Mutating a helical minibinder against a bacterial oxidative damage protection protein

The binder covered a largely hydrophobic surface on a bacterial oxidative damage protection protein, formed by helices, neighboring loops and the C-terminal tail. No binding was measured here: the structures were computed, and every outcome was inferred from them.

Target sequence: MRMVQCSKHGRELPGLEKPPFPGVAGEQIFKNVSAQAWFEWWDGMQIKVLNEYRLNMGNAKDYQILFDEMMRFLKLPEVKVV

Starting binder sequence: SEKEDKAEEVMMEIAEKMIQLLLARFRKLIAEAKAAGGKKGARAVRTNTTRLNTLQQQHRQHQRNRREFLKRVAAKKAAQ

Folding the sequences together gives this model.
Amino acid sequence: MRMVQCSKHGRELPGLEKPPFPGVAGEQIFKNVSAQAWFEWWDGMQIKVLNEYRLNMGNAKDYQILFDEMMRFLKLPEVKVV
Amino acid sequence: SEKEDKAEEVMMEIAEKMIQLLLARFRKLIAEAKAAGGKKGARAVRTNTTRLNTLQQQHRQHQRNRREFLKRVAAKKAAQ
């Protein structure tokens, strides 16, 4: 079982099998975010952010906001996507 | 610049993955609401069906935007 020091929960937990995204952000999540924290974003917080901010995923500024909120939730530094 | 184009391409891929995750989640919520039934279940079906339909429209717009972006990048390369 691959283990990471989870940025969100502050302890060693099982990590993801592969980066969820390409680029620097995907590598940061792969290295520093547990599977548990990732699925808390995926299954829960992501929908709340989408609805609360009324984000339009056809709009680049809006999916940038969703991306930034994801990084904040996971307690990762703000990084460029590449 | 090529660096800016690459960053935009990667962000579009990330957005595609986020959209796919949200579509799957709304479909799951609809199924759960139908199984739960009752007044709360019926309201949750309506709410999440509206959210699903809206996201599907946004997904189509995202795909159009991606196609247009890739055309612009290809045109730049052909002119070099």

The binder's first helix ran from the target's tail (V81, V82) and a loop (F21, P22), past target Y63, F67 and M57, to the target helix bearing W42, I47 and L50. Its second helix lay against target N56, M57, G58 and Y63. Each variant carried one binder mutation and was compared with the template, meaning the best design so far, initially the starting sequence.

1. M12->F replaced a first-helix methionine that only grazed target Y63. The variant was a much poorer predicted binder. The phenylalanine found no stable partner, and although binder L22 reached target W42, binder M18 lost target L66 and binder F26 lost target I47 and L50. Why so peripheral a change had such distant effects was unclear.

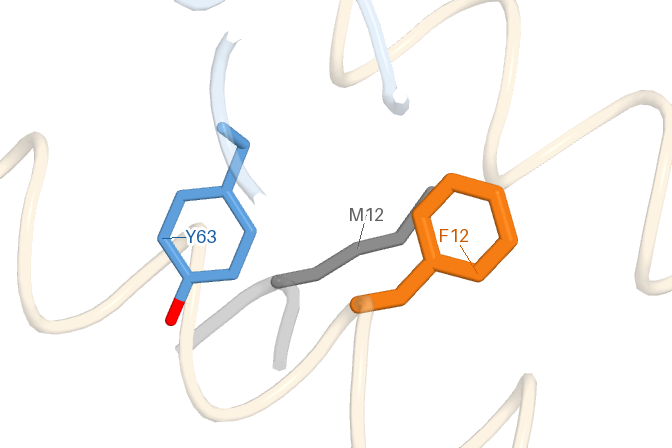
M12->F beside target Y63, with the old side chain gray, the new one orange and target residues blue. These views use one predicted model apiece and draw its polar contacts as dashes; a bond that most other predictions lack is treated as absent in the text.

2. N65->Y changed a second-helix asparagine that hydrogen-bonded to the backbone of target G58. This was predicted to be very harmful, and the complex could not be modelled reliably. A short amide suits an exposed loop backbone, and the long tyrosine probably could not offer its hydroxyl at the same spot.

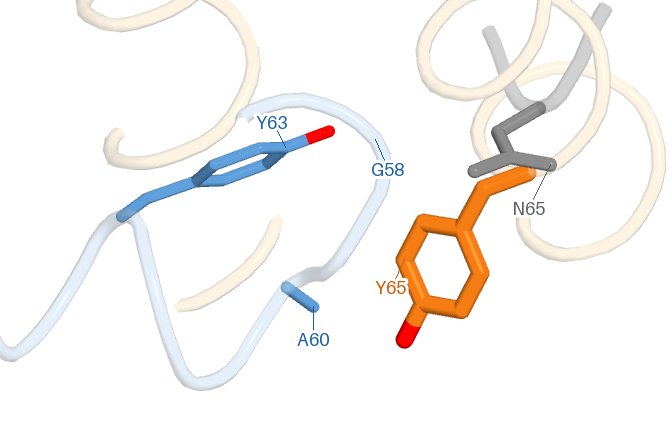
N65->Y with target G58, A60 and Y63.

3. N65->L put leucine in place of the same partner of target G58. Again the result was a far poorer predicted binder with no trustworthy placement. Leucine is about the size of asparagine but has no polar side-chain atoms, suggesting that the hydrogen bond mattered more than bulk.

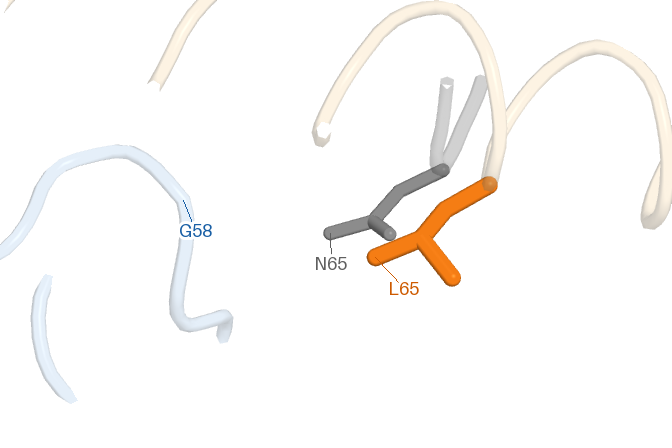
N65->L with target G58.

4. R25->I removed a first-helix arginine that lay against target D43 and I47 and hydrogen-bonded to the D43 backbone. The mutation was predicted to be severely harmful. No dependable arrangement emerged to show why, though a stiff, branched hydrocarbon may have fitted badly at this partly polar edge.

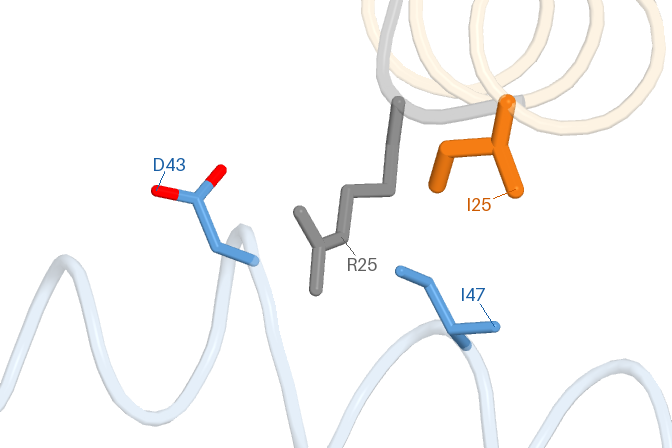
R25->I with target D43 and I47.

5. A7->Y enlarged an alanine, early in the first helix, that touched target V82. It gave a much poorer predicted binder. The tyrosine hydrogen-bonded to target Q64 and met V81, but binder M18 lost target F21 and binder F26 lost target L50. The ring may have nudged the helix, trading hydrophobic packing for a local gain.

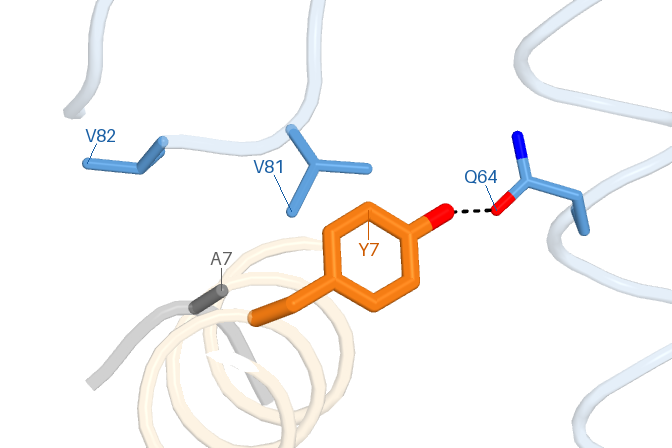
A7->Y with target Q64, V81 and V82.

6. I14->M altered a first-helix isoleucine nestled among target F21, P22, F67 and V81. The prediction was that this did great harm. Methionine kept those partners except P22, while binder V10, M11 and M18 lost target V81, F67 and L66, respectively. Isoleucine's compact shape probably filled this hydrophobic niche better than a long, flexible chain.

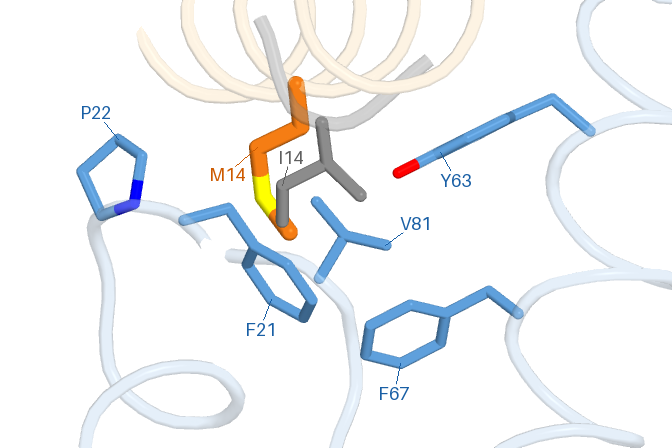
I14->M among target F21, P22, Y63, F67 and V81.

7. R51->T shortened a second-helix arginine that made only glancing contact with target N51. The variant was a far poorer predicted binder, with no reliable position on the target. So faint a contact did not explain this, although threonine's low helix propensity could have unsettled the binder itself.

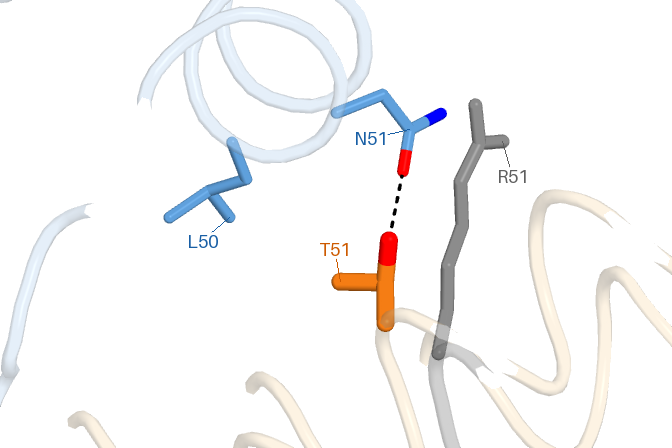
R51->T near target L50 and N51.

8. M11->T exchanged a first-helix methionine that spanned target Y63, F67 and V81. This was predicted to be highly harmful, leaving the binding mode uncertain. Short, branched and partly polar, threonine presumably lacked the reach to cover that aromatic patch.

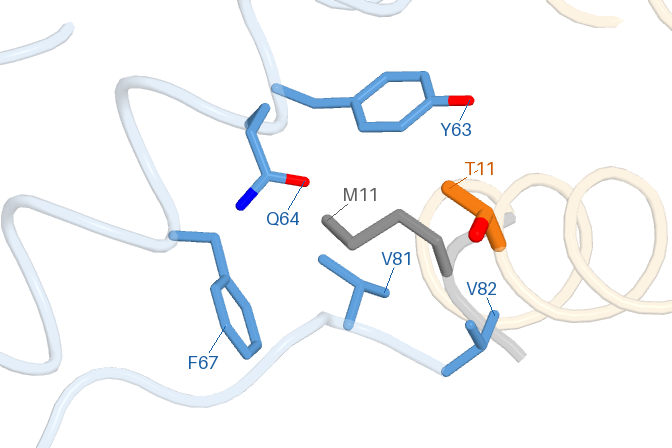
M11->T with target Y63, Q64, F67, V81 and V82.

9. R25->Y put a ring in place of the arginine against target D43 and I47. A much poorer predicted binder resulted. Tyrosine kept I47 but not D43. Binder A7 gained target V81, while binder M18 lost target F21 and binder F26 lost target L50. Like isoleucine, it may have been too bulky and rigid for this edge.

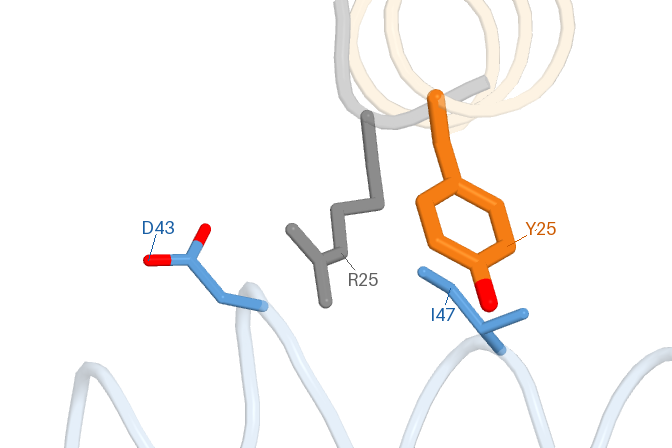
R25->Y with target D43 and I47.

10. H62->F swapped a second-helix histidine that rested against target Y63. The mutation was predicted to be helpful, and the variant became the template. Phenylalanine kept the same partner, so the gain probably came from the quality of the contact: a larger, nonpolar ring can cover a tyrosine well and costs less to take out of water.

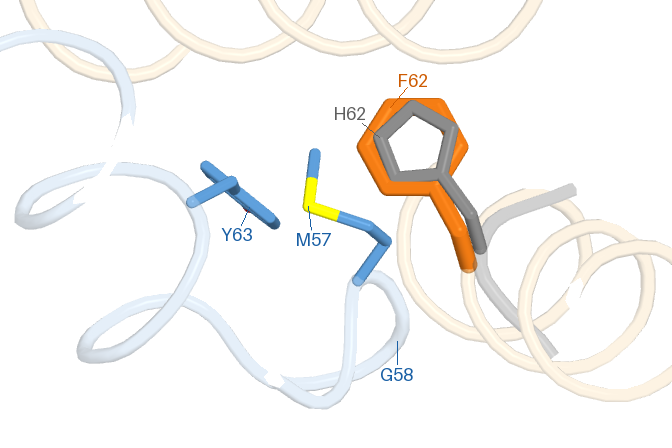
H62->F with target M57, G58 and Y63.

11. V10->L lengthened a first-helix valine that touched target V81 and V82. It was predicted to be harmless but no improvement, so the template was retained. Leucine turned toward target P22 and G23 instead, apparently exchanging one modest contact patch for another.

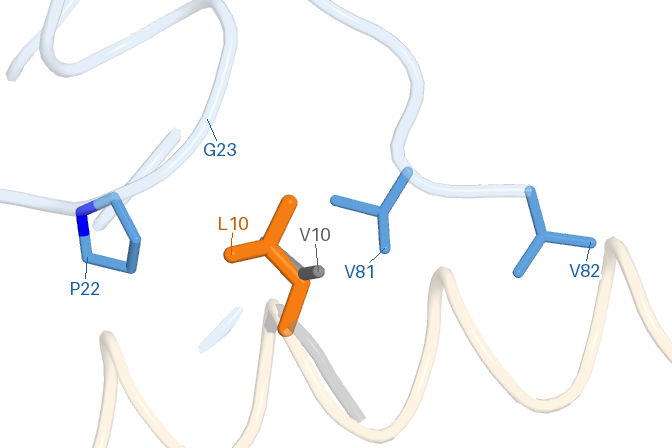
V10->L with target P22, G23, V81 and V82.

12. M12->F, now in the presence of binder F62, again replaced the methionine at the fringe of target Y63. This time it was predicted to be harmless, though without benefit, and was not kept. The ring merely brushed Y63. The contrast with variant 1 suggested that tolerance here depended on the rest of the interface, perhaps because F62 steadied it.

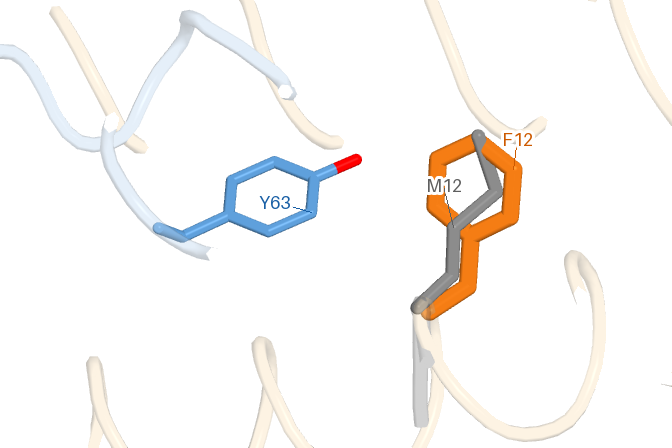
M12->F in the F62 template, beside target Y63.

13. F62->I removed the template's ring from against target Y63. The variant was a much poorer predicted binder. Isoleucine touched target M57 instead, and binder M18, L22 and F26 lost target F67, Q46 and L50, respectively. Hydrophobicity alone seemed insufficient without the shape to reach Y63.

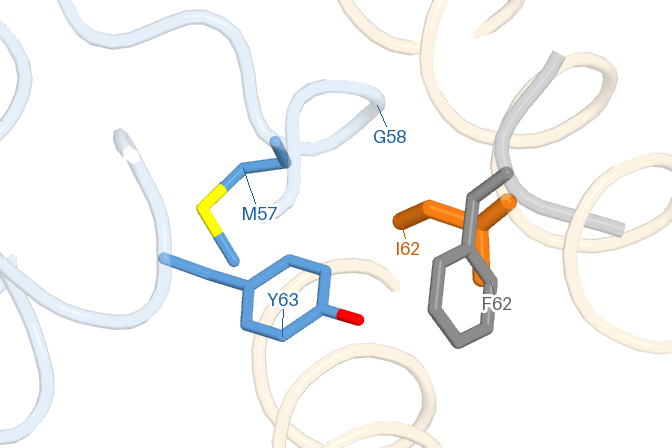
F62->I with target M57, G58 and Y63.

14. F62->M substituted a flexible chain for the same aromatic partner of target Y63. This too was predicted to be very harmful. Methionine reached both Y63 and target M57, yet binder I14 and K17 lost target P22, and binder M18 lost Y63. Simply touching Y63 appeared not to be enough, which pointed to the value of a flat, rigid ring.

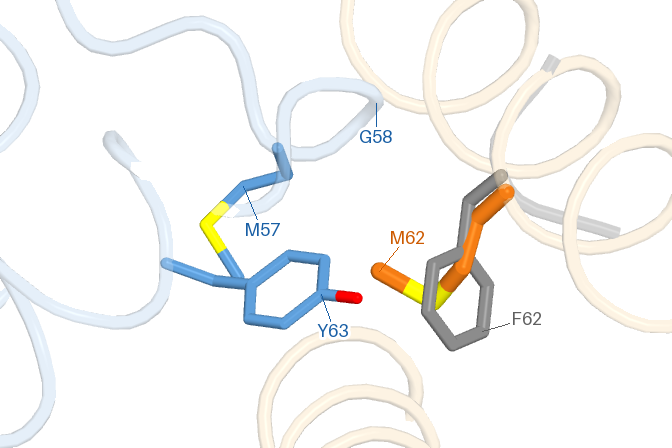
F62->M with target M57, G58 and Y63.

15. M11->I changed the methionine that, in this template, contacted target Y63, Q64, F67 and V81. It yielded a poorer predicted binder. Isoleucine held all but Q64. Binder A7, V10 and M18 gained target V81, P22 and M70, respectively, but binder I14 and K17 lost P22 and M18 lost target F21. Together with the threonine result, this suggested that the site preferred a long, unbranched side chain.

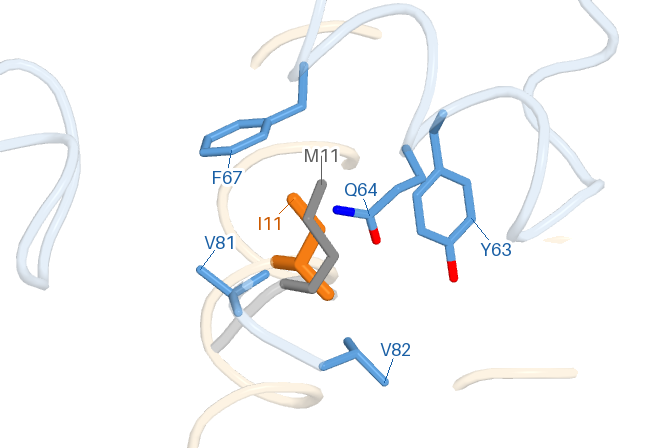
M11->I with target Y63, Q64, F67, V81 and V82.

16. I19->S trimmed a first-helix isoleucine that sat against target M57. The mutation was predicted to be strongly harmful, and no convincing complex was obtained. Binder M18, L55 and Q58 had also surrounded M57 from the start, so a small polar serine probably opened a gap in its largely hydrophobic enclosure.

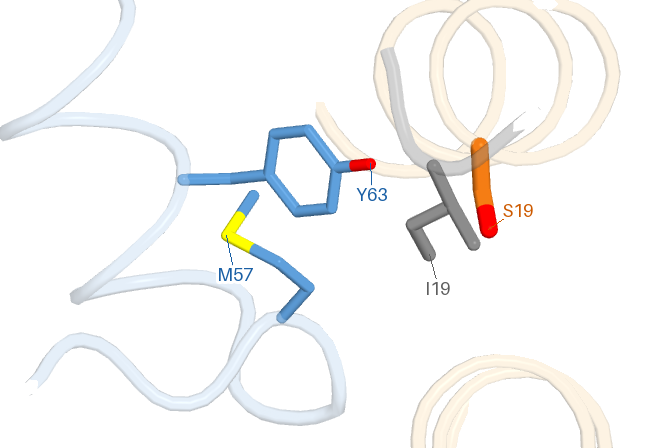
I19->S with target M57 and Y63.

17. E13->H replaced a first-helix glutamate lying against target P22. The variant was a poorer predicted binder. Histidine still touched P22, but binder I14 and K17 no longer did, and binder M18 lost target F21. The ring may have shifted the helix against this loop, though the contacts gave no firm explanation.

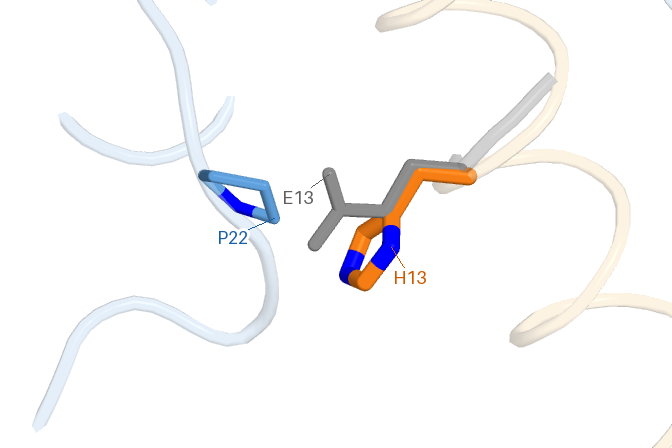
E13->H with target P22.

18. R25->S shrank the arginine that met target I47 and hydrogen-bonded to the backbone of target D43. This was predicted to be helpful, and the variant became the template. Serine kept only I47, so the hydrogen bond was dispensable here. Binder L22 gained I47 and binder V10 gained target P22, while binder I14 and K17 lost P22 and binder A7 lost target V82. A small side chain may have let the helix settle closer than isoleucine or tyrosine allowed, although those were tested before F62 was present.

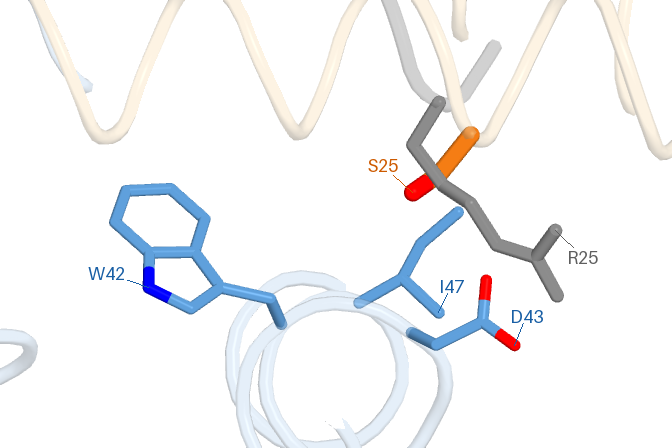
R25->S with target W42, D43 and I47.

19. L21->G deleted a first-helix side chain that leaned on target W42. The result was a better predicted binder, and the mutation was kept. Glycine only skimmed target W42 and Q46, but binder I14 regained target P22, binder M18 met target F21 and binder F26 reached target N51. Since glycine usually destabilizes helices, the likelier source of the gain was that removing the leucine allowed a closer fit elsewhere.

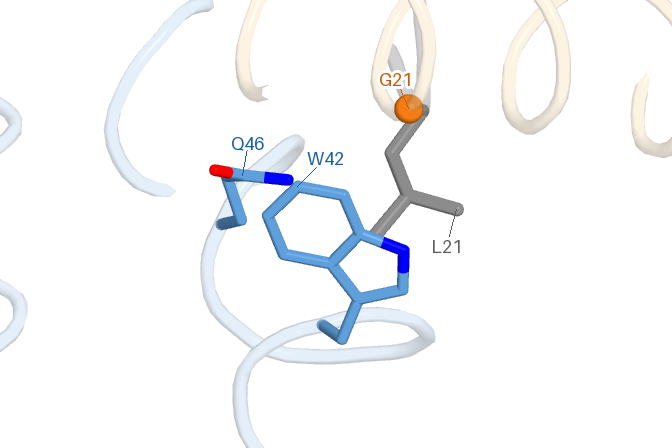
L21->G with target W42 and Q46.

The best design overall combined H62->F, R25->S and L21->G. It was a far better predicted binder than the starting design, and its interface was modelled with confidence.

Final binder sequence: SEKEDKAEEVMMEIAEKMIQGLLASFRKLIAEAKAAGGKKGARAVRTNTTRLNTLQQQHRQFQRNRREFLKRVAAKKAAQ

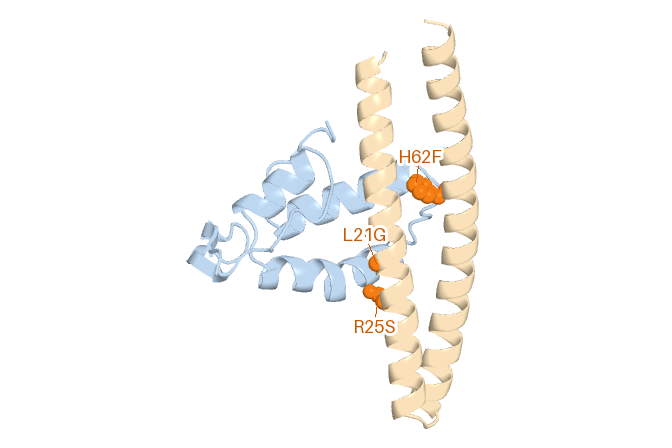
The final complex, with the target pale blue, the binder pale orange and side chains that differ from the start shown as orange spheres.

For this target, the predictions favored a closely fitted hydrophobic stripe along the binder's first helix: a long, unbranched M11 across target Y63, F67 and V81, a compact I14 among target F21, P22 and F67, and a nonpolar I19 against target M57. Binder M18, L22 and F26 continued that stripe toward target I47 and L50. They were never mutated, but poorer predicted binders often lost some of their contacts. On the second helix, the predictions favored a nonpolar aromatic ring at position 62 against target Y63, and asparagine at 65 to hydrogen-bond with the target G58 backbone.

Beside target W42, D43 and I47, the models preferred very small residues at binder positions 21 and 25. They also favored keeping binder A7, E13 and R51 over the replacements tried, while position 10 accepted leucine and position 12 accepted phenylalanine only with F62 present. The changes to avoid were short, branched residues at 11, methionine at 14, serine at 19, aliphatic chains at 62 and bulky hydrophobic groups at 7, 25 or 65. A new local contact was no guarantee of better predicted binding, and the fit of the whole helix seemed to count for more.